# Reading an acidic strand edge: edits to a minibinder against a CdiI immunity protein

The surface covered here belongs to a CdiI immunity protein domain-containing protein from Paenibacillus. Its centre is a strand running from Tyr37 through Glu39, Ala40, Glu41 and Ile42 towards Thr43 and Ser44. Negative side chains therefore sit beside small and greasy ones. To one side lie Glu47, His62 and Phe64, with Asn21, Tyr22 and Glu23 near the rim. Proteins of the CdiI family protect bacteria from toxins delivered by neighbouring cells.

The structures are computed, and so are the binding effects: plausible, perhaps, but predictions and nothing more.

Target sequence: MFREFSHEDRVIFEVKAEDYNYEQIIQAIDYICPDEYSEAEITSYYECLNFTKDQIEVNFSHVFGSPELYQFELFPYGSHSVENLSQLRVWLQVMEQYLKQLK

Starting binder, 71 residues: SRKIRFILPDDPEEAKQVIRDAFLRHIKGQKNKLAILKTTLNRFLAGTDDEEIKEIIREVYEELKAELEAQ

This is the structural model for those sequences.
């Protein structure tokens, strides 16, 4: 479901927006019970917000394009510990289980 | 309620197009477009205290609603 890839020092996880709508993705994030959300940002090119759980901050982006994508990445952008990346993978697996139940 | 920072160009027509495109991206490919449009309207309005931006959001919503109902 979420595809993982690296770009320079960044590890990004993504899914095509055609598979789920924005509200479903937000519900999946809510399902893992983050501690807080940042202010969202909307531009011509993307909509994004951050959430923080267990002192790990994650950027969630709805990237406009062909195809449109939902992306998750540890924040601040760049290199992160293996432990924090493993934690994000676990959260995304839980979110994937939630999203599959909606179908 | 989650706050939303709208990064809009100065030109009013371009600003309206950014908000219109944001609505369209949220309803693209959805079966229940009118319901998603309304949910998106409520989220955008709740996200900002800027009355000028709220007026654009409402205007775009009514235009898109009318377009969908005409299909």
């Amino acid at each position: 479901m979420f595809r993982e890839f690296s770009h320079e020092d960044r590890v990004i996880f993504e899914v095509k927006a055609e598979d789920y709508n924005y509200e479903q993705i937000i519900q999946a994030i809510d399902y893992i019970c983050p501690d807080e959300y940042s202010e969202a940002e909307i531009t011509s090119y993307y909509e994004c917000l951050n959430f923080t759980k267990d002192q790990i901050e994650v950027n969630f982006s709805h990237v406009f394009g062909s195809p449109e994508l939902y992306q998750f990445e540890l924040f601040p952008y760049g290199s992160h510990s293996v432990e924090n990346l493993s934690q994000l993978r676990v959260w995304l697996q839980v979110m994937e289980q939630y999203l599959k139940q909606l179908k | 309620s989650r706050k939303i920072r709208f990064i809009l160009p100065d030109d009013p027509e371009e600003a309206k197009q950014v908000i219109r495109d944001a609505f369209l991206r949220h309803i693209k490919g959805q079966k229940n477009k009118l319901a998603i449009l309304k949910t998106t309207l409520n989220r955008f309005l709740a996200g900002t205290d800027d009355e000028e931006i709220k007026e654009i959001i409402r205007e775009v919503y009514e235009e898109l609603k009318a377009e969908l109902e005409a299909q």

The binder lays its first strand along the target's strand. Binder Lys3, Arg5 and Ile7 make backbone hydrogen bonds there, and Arg5 also forms a salt bridge with target Glu41. Binder Ile4 and Phe6 pack on target Ile42. Helix 1 brings Val18, Arg25 and His26 to the target, and helix 2 brings Arg43 and Phe44. Each candidate below changes the running best, which at first is this starting design.

## E55A

Problem: Glu55 lies on helix 3 of the binder and has no steady contact with the target. What happens when this charged side chain is cut back to alanine?

Solution: The edit is predicted to be harmless, with no real change in either direction, and the starting design remains the running best. Ala55 makes no steady target contact either. A residue that does not meet the target probably has little direct say in binding.

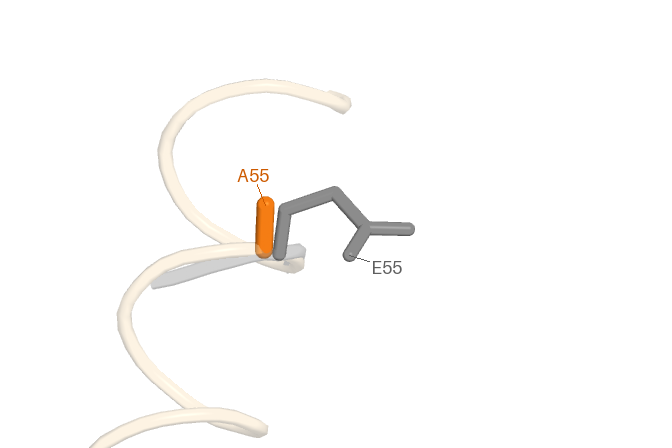
Close-up of E55A, with the old side chain in gray and the new one in orange; no target residue is close enough to be drawn. Each close-up shows one of several predicted models, with close polar atoms joined by dashes; the discussion ignores those that don't recur across predictions.

## R43E

Problem: Arg43, on helix 2 of the binder, forms a salt bridge with target Glu47. The edit reverses its charge. Does the interface suffer, or can it adapt?

Solution: The modelled interaction gets stronger, and R43E enters the running best. Glu43 has no steady target contact, but binder Arg25 now forms a salt bridge with target Glu47. Binder Val18 also packs on target Thr43, and binder Ala22 on target Ile42. The likely reading is that the ion pair is handed over rather than lost, while helix 1 gains contacts.

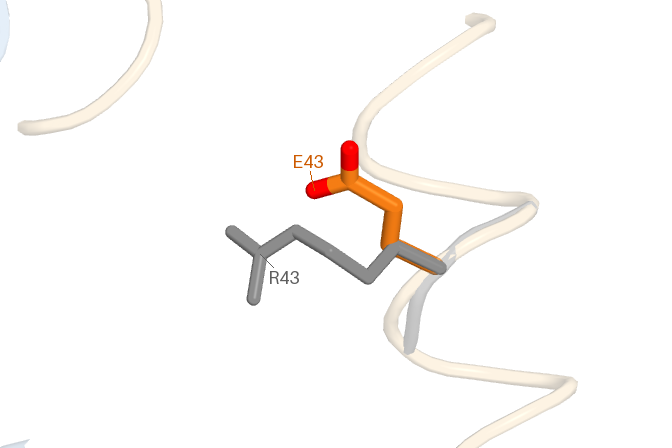
Close-up of R43E, with the old binder laid onto the new pose; no target residue is close enough to be drawn.

## K31P + I36H

Problem: Lys31 sits in a binder loop and Ile36 on helix 2, neither with a steady target contact. One becomes a rigid proline, the other a polar, aromatic histidine. What does the pair do?

Solution: Together the edits are computed to be favorable, and both are carried forward. His36 now grazes target Glu23, while Pro31 still touches nothing on the target. Binder Ile4 loses its packing on target Ala40. A polar histidine plausibly suits the neighbourhood of an acidic residue better than isoleucine does, but the two edits came together, so neither can be given the credit.

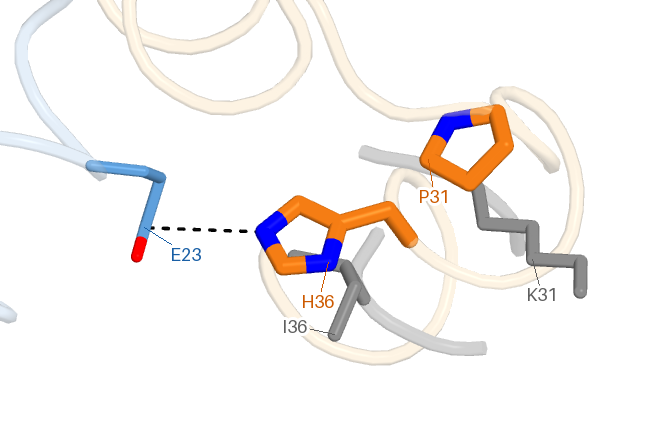
Close-up of K31P and I36H, with target residue Glu23 drawn.

## F6R + A22R

Problem: In the running best, strand residue Phe6 and helix 1 residue Ala22 both pack on target Ile42. Each becomes a long, charged arginine. Can target Ile42 accommodate them?

Solution: The pair is predicted to be very harmful, so the running best stands. The model no longer settles on a trustworthy placement, and no new contacts can be read. Putting two bulky charges where two side chains met a greasy one is a likely cause, though the edits are not separated.

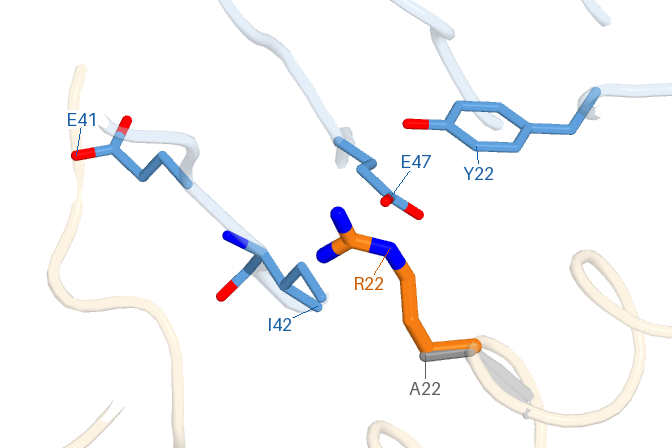
Close-up of A22R, with the variant laid onto the earlier design's pose and target residues Tyr22, Glu41, Ile42 and Glu47 drawn.

## D21N + T39I

Problem: Binder Asp21 on helix 1 and binder Thr39 on helix 2 have no steady target contact. One loses its charge and the other turns greasy. Is either change felt at the interface?

Solution: Taken together, these edits are computed to be neutral, and they are not kept. Both new residues stay clear of the target. Binder Ile4 regains its packing on target Ala40, but that contact alone evidently does not signal a better design.

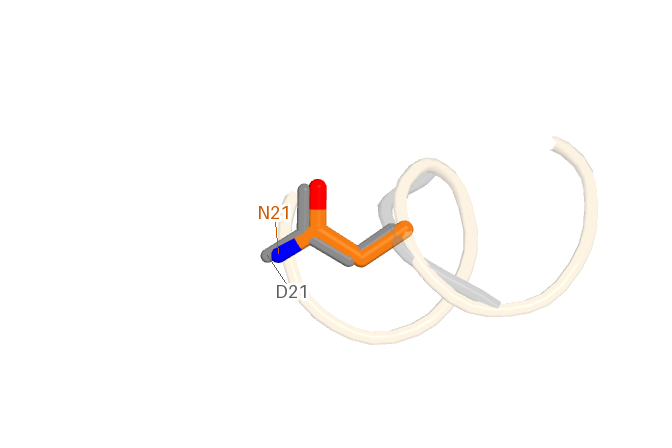
Close-up of D21N; no target residue is close enough to be drawn.

## R5K + I7V + R25Q

Problem: Arg5 packs on target Glu39 and Glu41 and forms a salt bridge with Glu41. Ile7 packs on target Thr43 and bonds through its backbone to Ile42. Arg25 forms a salt bridge with target Glu47 and packs on His62 and Phe64. Are these three conservative-looking replacements close enough?

Solution: The modelled interaction gets much weaker, and the running best is unchanged. Lys5 keeps the backbone bonds and the packing but not the salt bridge. Val7 holds its place and also packs on target Glu41. Gln25 keeps only the packing on target His62. The loss of both salt bridges is the likeliest explanation, though the share of each edit is unknown.

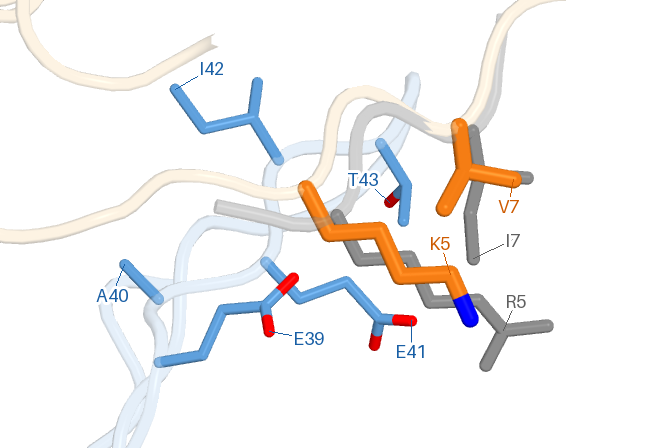
Close-up of R5K and I7V, with target residues Glu39, Ala40, Glu41, Ile42 and Thr43 drawn.

## R25Q + K28L

Problem: Arg25 has the same role as before, pairing with target Glu47 and packing on target His62 and Phe64. Binder Lys28, in a loop, packs on target Asn21 and gives it a backbone hydrogen bond. What if the first becomes glutamine and the second leucine?

Solution: This candidate is computed to be highly unfavorable and is set aside. Gln25 bonds to and packs on target His62, but its tie to Glu47 is gone. Leu28 only brushes target Ala17, Asn21 and Pro67, without the backbone bond. Binder Gln30 gains a hydrogen bond to target Asn21, which does not make up the loss. Uncharged glutamine cannot form arginine's salt bridge, a probable factor here, but the part played by Leu28 remains open.

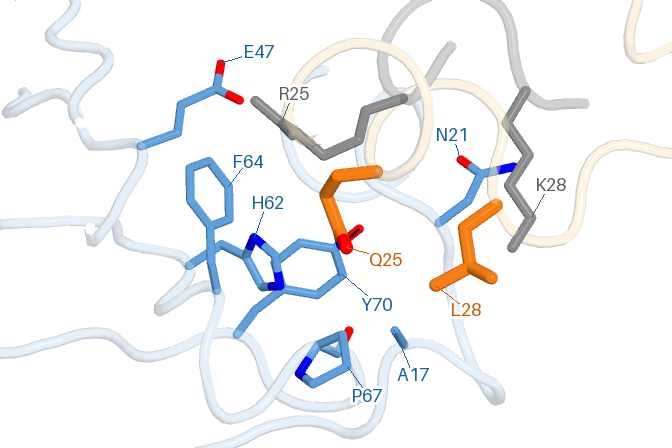
Close-up of R25Q and K28L, with target residues Ala17, Asn21, Glu47, His62, Phe64, Pro67 and Tyr70 drawn.

## I4V + R5Y

Problem: On the binder's first strand, Ile4 packs on target Ile42, and Arg5 holds target Glu41 by a salt bridge while packing on Glu39 and Glu41. Could a slightly smaller greasy residue and an aromatic one do the same work?

Solution: The pair is predicted to be harmful, and neither edit is kept. Val4 packs on both target Ala40 and Ile42, so its contacts look sound. Tyr5 keeps the backbone bonds to target Ala40 and Ile42 but loses the salt bridge and the packing on the glutamates. The missing positive charge is the more visible deficit, though the test does not isolate it.

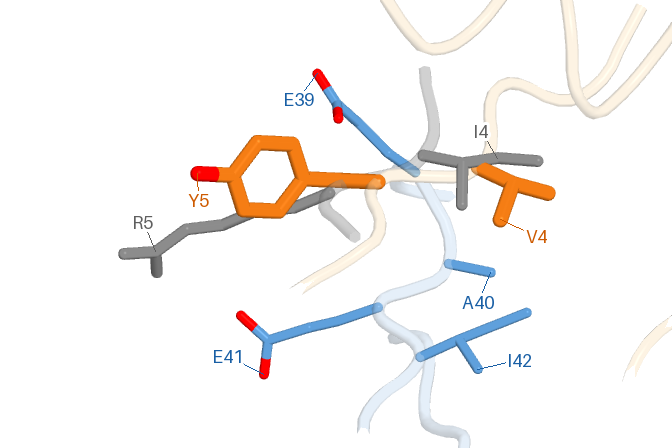
Close-up of I4V and R5Y, with target residues Glu39, Ala40, Glu41 and Ile42 drawn.

## R25N

Problem: Here Arg25 is edited alone. Can a short, polar asparagine replace its salt bridge with target Glu47 and its packing on target His62 and Phe64?

Solution: On its own, the edit is computed to be unfavorable, and Arg25 stays. Asn25 does find partners, with hydrogen bonds to target Glu47 and His62 and packing on Tyr22. Even so, the salt bridge and the contact with target Phe64 disappear. Asparagine is shorter and carries no charge, which probably explains why its hydrogen bonds fall short.

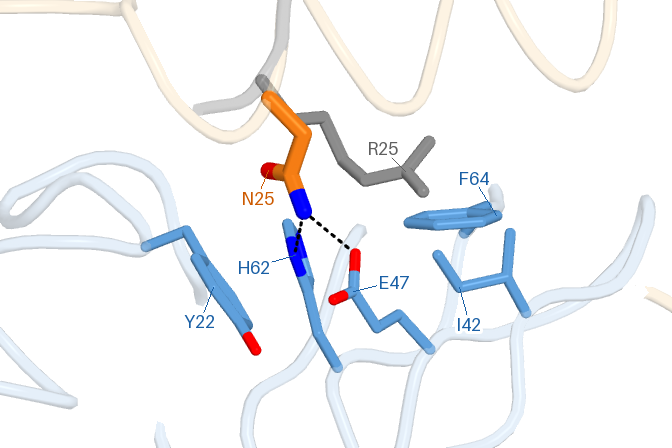
Close-up of R25N, with target residues Tyr22, Ile42, Glu47, His62 and Phe64 drawn.

## R2F + R5K + H26Y

Problem: Binder Arg2 packs on target Tyr37 and Ala40. Arg5 pairs with target Glu41, and His26 packs on target Tyr22 and Glu47 with a hydrogen bond to Glu47. They become phenylalanine, lysine and tyrosine. Which contacts survive?

Solution: Many survive, yet the modelled interaction weakens greatly and the running best holds. Phe2 packs on target Ala40 and Leu49, and Tyr26 keeps all the contacts of His26. Lys5 keeps its backbone bonds but loses the salt bridge and the packing on target Glu41. Binder Phe44 also drops its contact with target Ile42. The weakened hold on Glu41 is a reasonable suspect, but three edits moved at once.

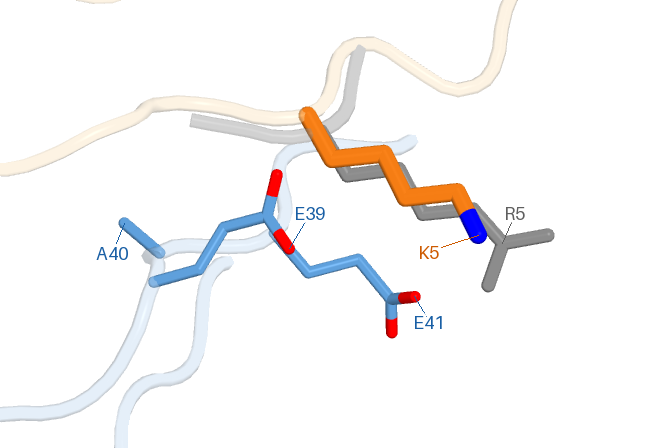
Close-up of R5K, with target residues Glu39, Ala40 and Glu41 drawn.

## K3F + I4V + R5Q

Problem: Three neighbours at the start of the binder change together. Lys3 packs on target Glu39 and bonds through its backbone to Ala40, Ile4 packs on target Ile42, and Arg5 pairs with target Glu41. Are the backbone bonds enough to hold the strand?

Solution: Apparently not, since the set is predicted to be severely harmful and is dropped. Phe3 and Val4 keep the listed contacts of the residues they replace, and the backbone bonds at positions 3 and 5 remain. Gln5, however, loses the salt bridge and the packing on target Glu41, and binder Lys28 loses its backbone bond to target Asn21. Removing two positive charges beside target glutamates is the probable trouble, with the shares unresolved.

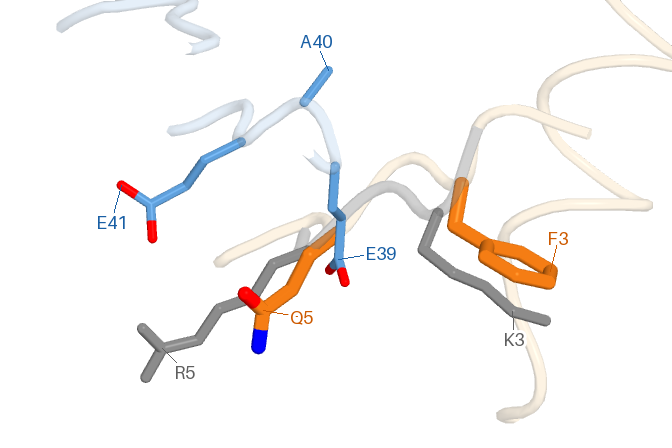
Close-up of K3F and R5Q, with target residues Glu39, Ala40 and Glu41 drawn.

## N32D

Problem: Binder Asn32 sits in the loop between helices 1 and 2, with no steady target contact. Does adding a negative charge there matter?

Solution: It is computed to make no appreciable difference, and the edit is not carried forward. Asp32 stays clear of the target, and binder Ile4 again packs on target Ala40. Distance from the target is the simple explanation.

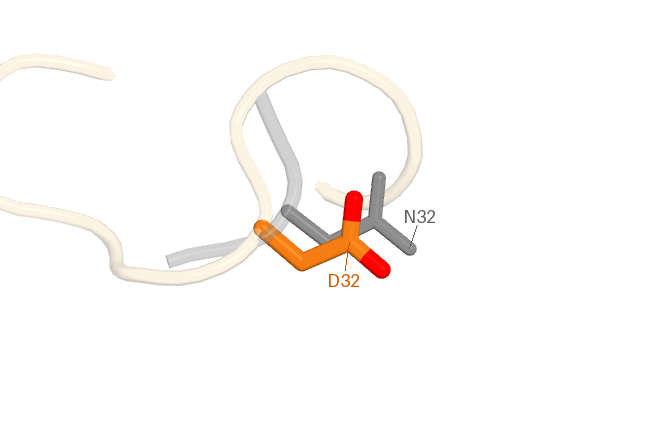
Close-up of N32D; no target residue is close enough to be drawn.

## R5E + I7Q

Problem: Arg5 faces target Glu39 and Glu41, while Ile7 packs on target Thr43 and bonds through its backbone to Ile42. What follows when the first turns negative and the second polar?

Solution: The candidate is predicted to be extremely harmful, and the running best stays put. No reliable placement emerges, so there are no new contacts to interpret. A glutamate set against two target glutamates should be repelled, a likely contributor, although Gln7 may share the blame.

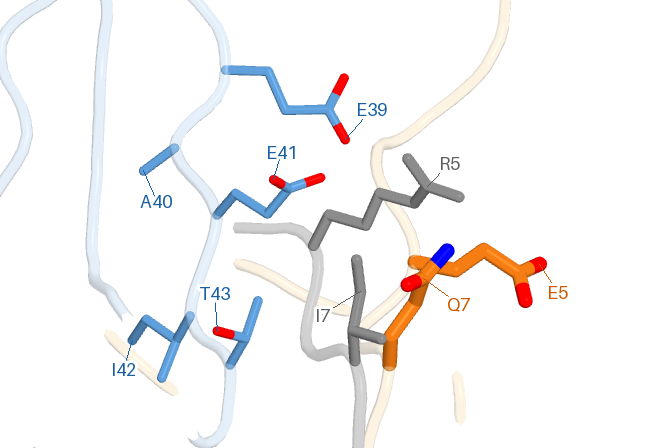
Close-up of R5E and I7Q, with the variant laid onto the earlier design's pose and target residues Glu39, Ala40, Glu41, Ile42 and Thr43 drawn.

## P9I + R25M

Problem: Binder Pro9, in a loop, makes only a faint contact with target Ser44. Arg25 pairs with target Glu47 and packs on His62 and Phe64. Can a greasy methionine stand in at position 25 while isoleucine replaces the proline?

Solution: Together these edits are computed to be strongly unfavorable, and both are discarded. The model again gives no dependable pose. Methionine cannot form a salt bridge with target Glu47, which fits the result, but the effect of Ile9 is not separated from it.

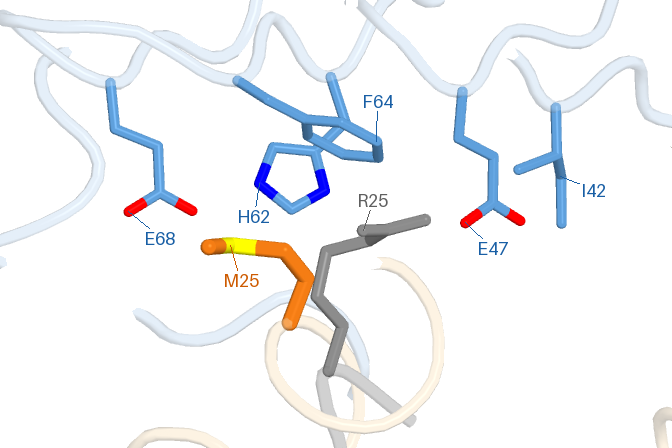
Close-up of R25M, with target residues Ile42, Glu47, His62, Phe64 and Glu68 drawn.

## V18Q + Q30W

Problem: Val18 on helix 1 packs on target Ser44, and loop residue Gln30 packs on target Glu23. One becomes polar, the other large and aromatic. Do extra reach and bulk help?

Solution: The modelled interaction becomes far weaker, and the running best is kept. Locally the picture looks good: Gln18 packs on target Thr43 and Ser44 with a hydrogen bond to Ser44, and Trp30 still packs on Glu23. Elsewhere, binder Ala22 and Phe44 lose target Ile42, and Arg25 loses its salt bridge with target Glu47. The new side chains may disturb how the helices sit, but which one does so is unclear.

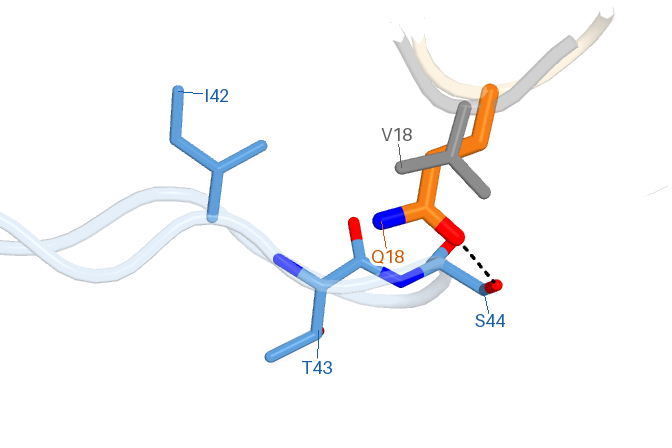
Close-up of V18Q, with target residues Ile42, Thr43 and Ser44 drawn.

## K33Q + E51P + L64V

Problem: Binder Lys33 on helix 2, and Glu51 and Leu64 on helix 3, have no steady target contact. Can changing them to glutamine, proline and valine matter to binding at all?

Solution: As a set, the edits are predicted to be helpful, and all three join the running best. None of the new residues touches the target. Binder Ile4 packs on target Ala40 again, and His26 gains a hydrogen bond to target Glu23. The contacts do not show how such distant edits produce this, nor which of them matters.

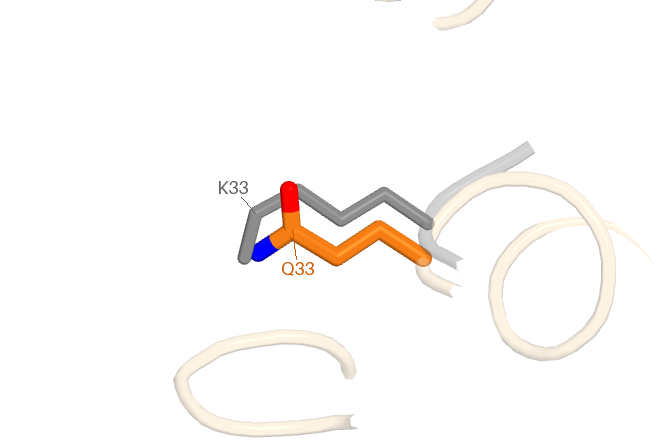
Close-up of K33Q; no target residue is close enough to be drawn.

## K3F + F6M + K28S

Problem: Binder Lys3 packs on target Glu39 and bonds through its backbone to Ala40. Phe6 packs on target Ile42, and Lys28 lightly touches target Asn21. Would phenylalanine, methionine and serine serve as well?

Solution: The combination is computed to be very unfavorable, and the running best survives intact. No confident placement remains to inspect. Lost positive charge near target Glu39 and a lost aromatic ring on target Ile42 are both plausible causes, and the candidate cannot rank them.

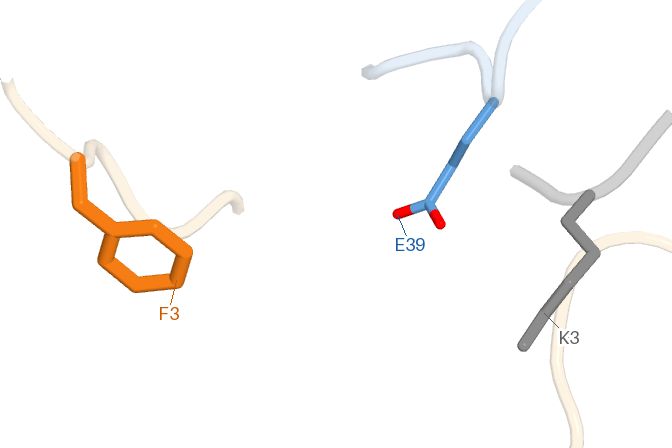
Close-up of K3F, with the variant laid onto the earlier design's pose and target residue Glu39 drawn.

## The overall best design

The overall best carries R43E + K31P + I36H + K33Q + E51P + L64V, and its modelled interaction is far stronger than that of the starting design.

Final binder: SRKIRFILPDDPEEAKQVIRDAFLRHIKGQPNQLAHLKTTLNEFLAGTDDPEIKEIIREVYEEVKAELEAQ

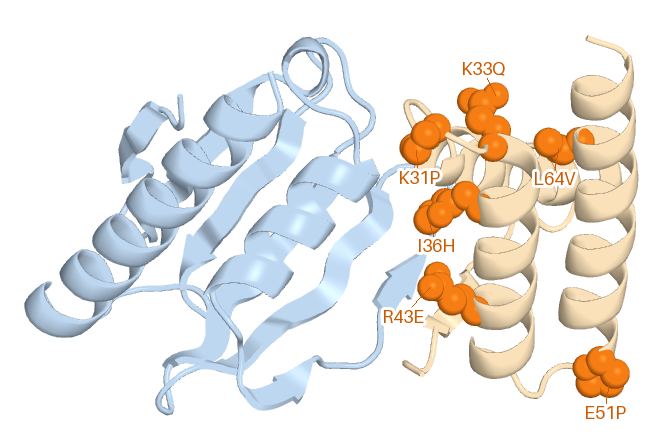
The whole final complex, with the target in pale blue, the binder in pale orange, and the side chains that differ from the start as orange spheres.

## What this target wants from a binder

The predictions favor a binder strand paired with the target's strand through the backbone at positions 3, 5 and 7, with the right side chains added. Position 5 calls for arginine, facing target Glu39 and Glu41. Lysine, tyrosine, glutamine and glutamate all appear in weaker candidates, always alongside other edits. Lysine at position 3 also suits target Glu39, though phenylalanine was never tried there alone.

Position 25 gives the clearest lesson. Arginine pairs with target Glu47 and packs on His62 and Phe64. Asparagine is predicted to be worse by itself, and glutamine and methionine appear only in much weaker combinations. Position 43 need not supply a second positive charge: glutamate there, tested alone, is predicted to help.

Around target Ile42, the predictions favor Ile4, Phe6, Phe44 and a small Ala22. Arginine at positions 6 and 22 looks like a poor fit, as does methionine at 6, but only from combined edits. Valine at 4 keeps good contacts, so its own effect is unsettled. Val18 is the safer choice near target Thr43 and Ser44. At the rim, His26 and His36 offer polar contacts to target Glu23, a promising feature whose separate worth is untested.

What to avoid is losing positive charge opposite the target's glutamates, or placing charge against its greasy strand residues. A new local contact is not enough if it costs the salt bridges at positions 5 and 25. Edits away from the interface can be neutral or, in combination, helpful, and contacts alone do not foretell which.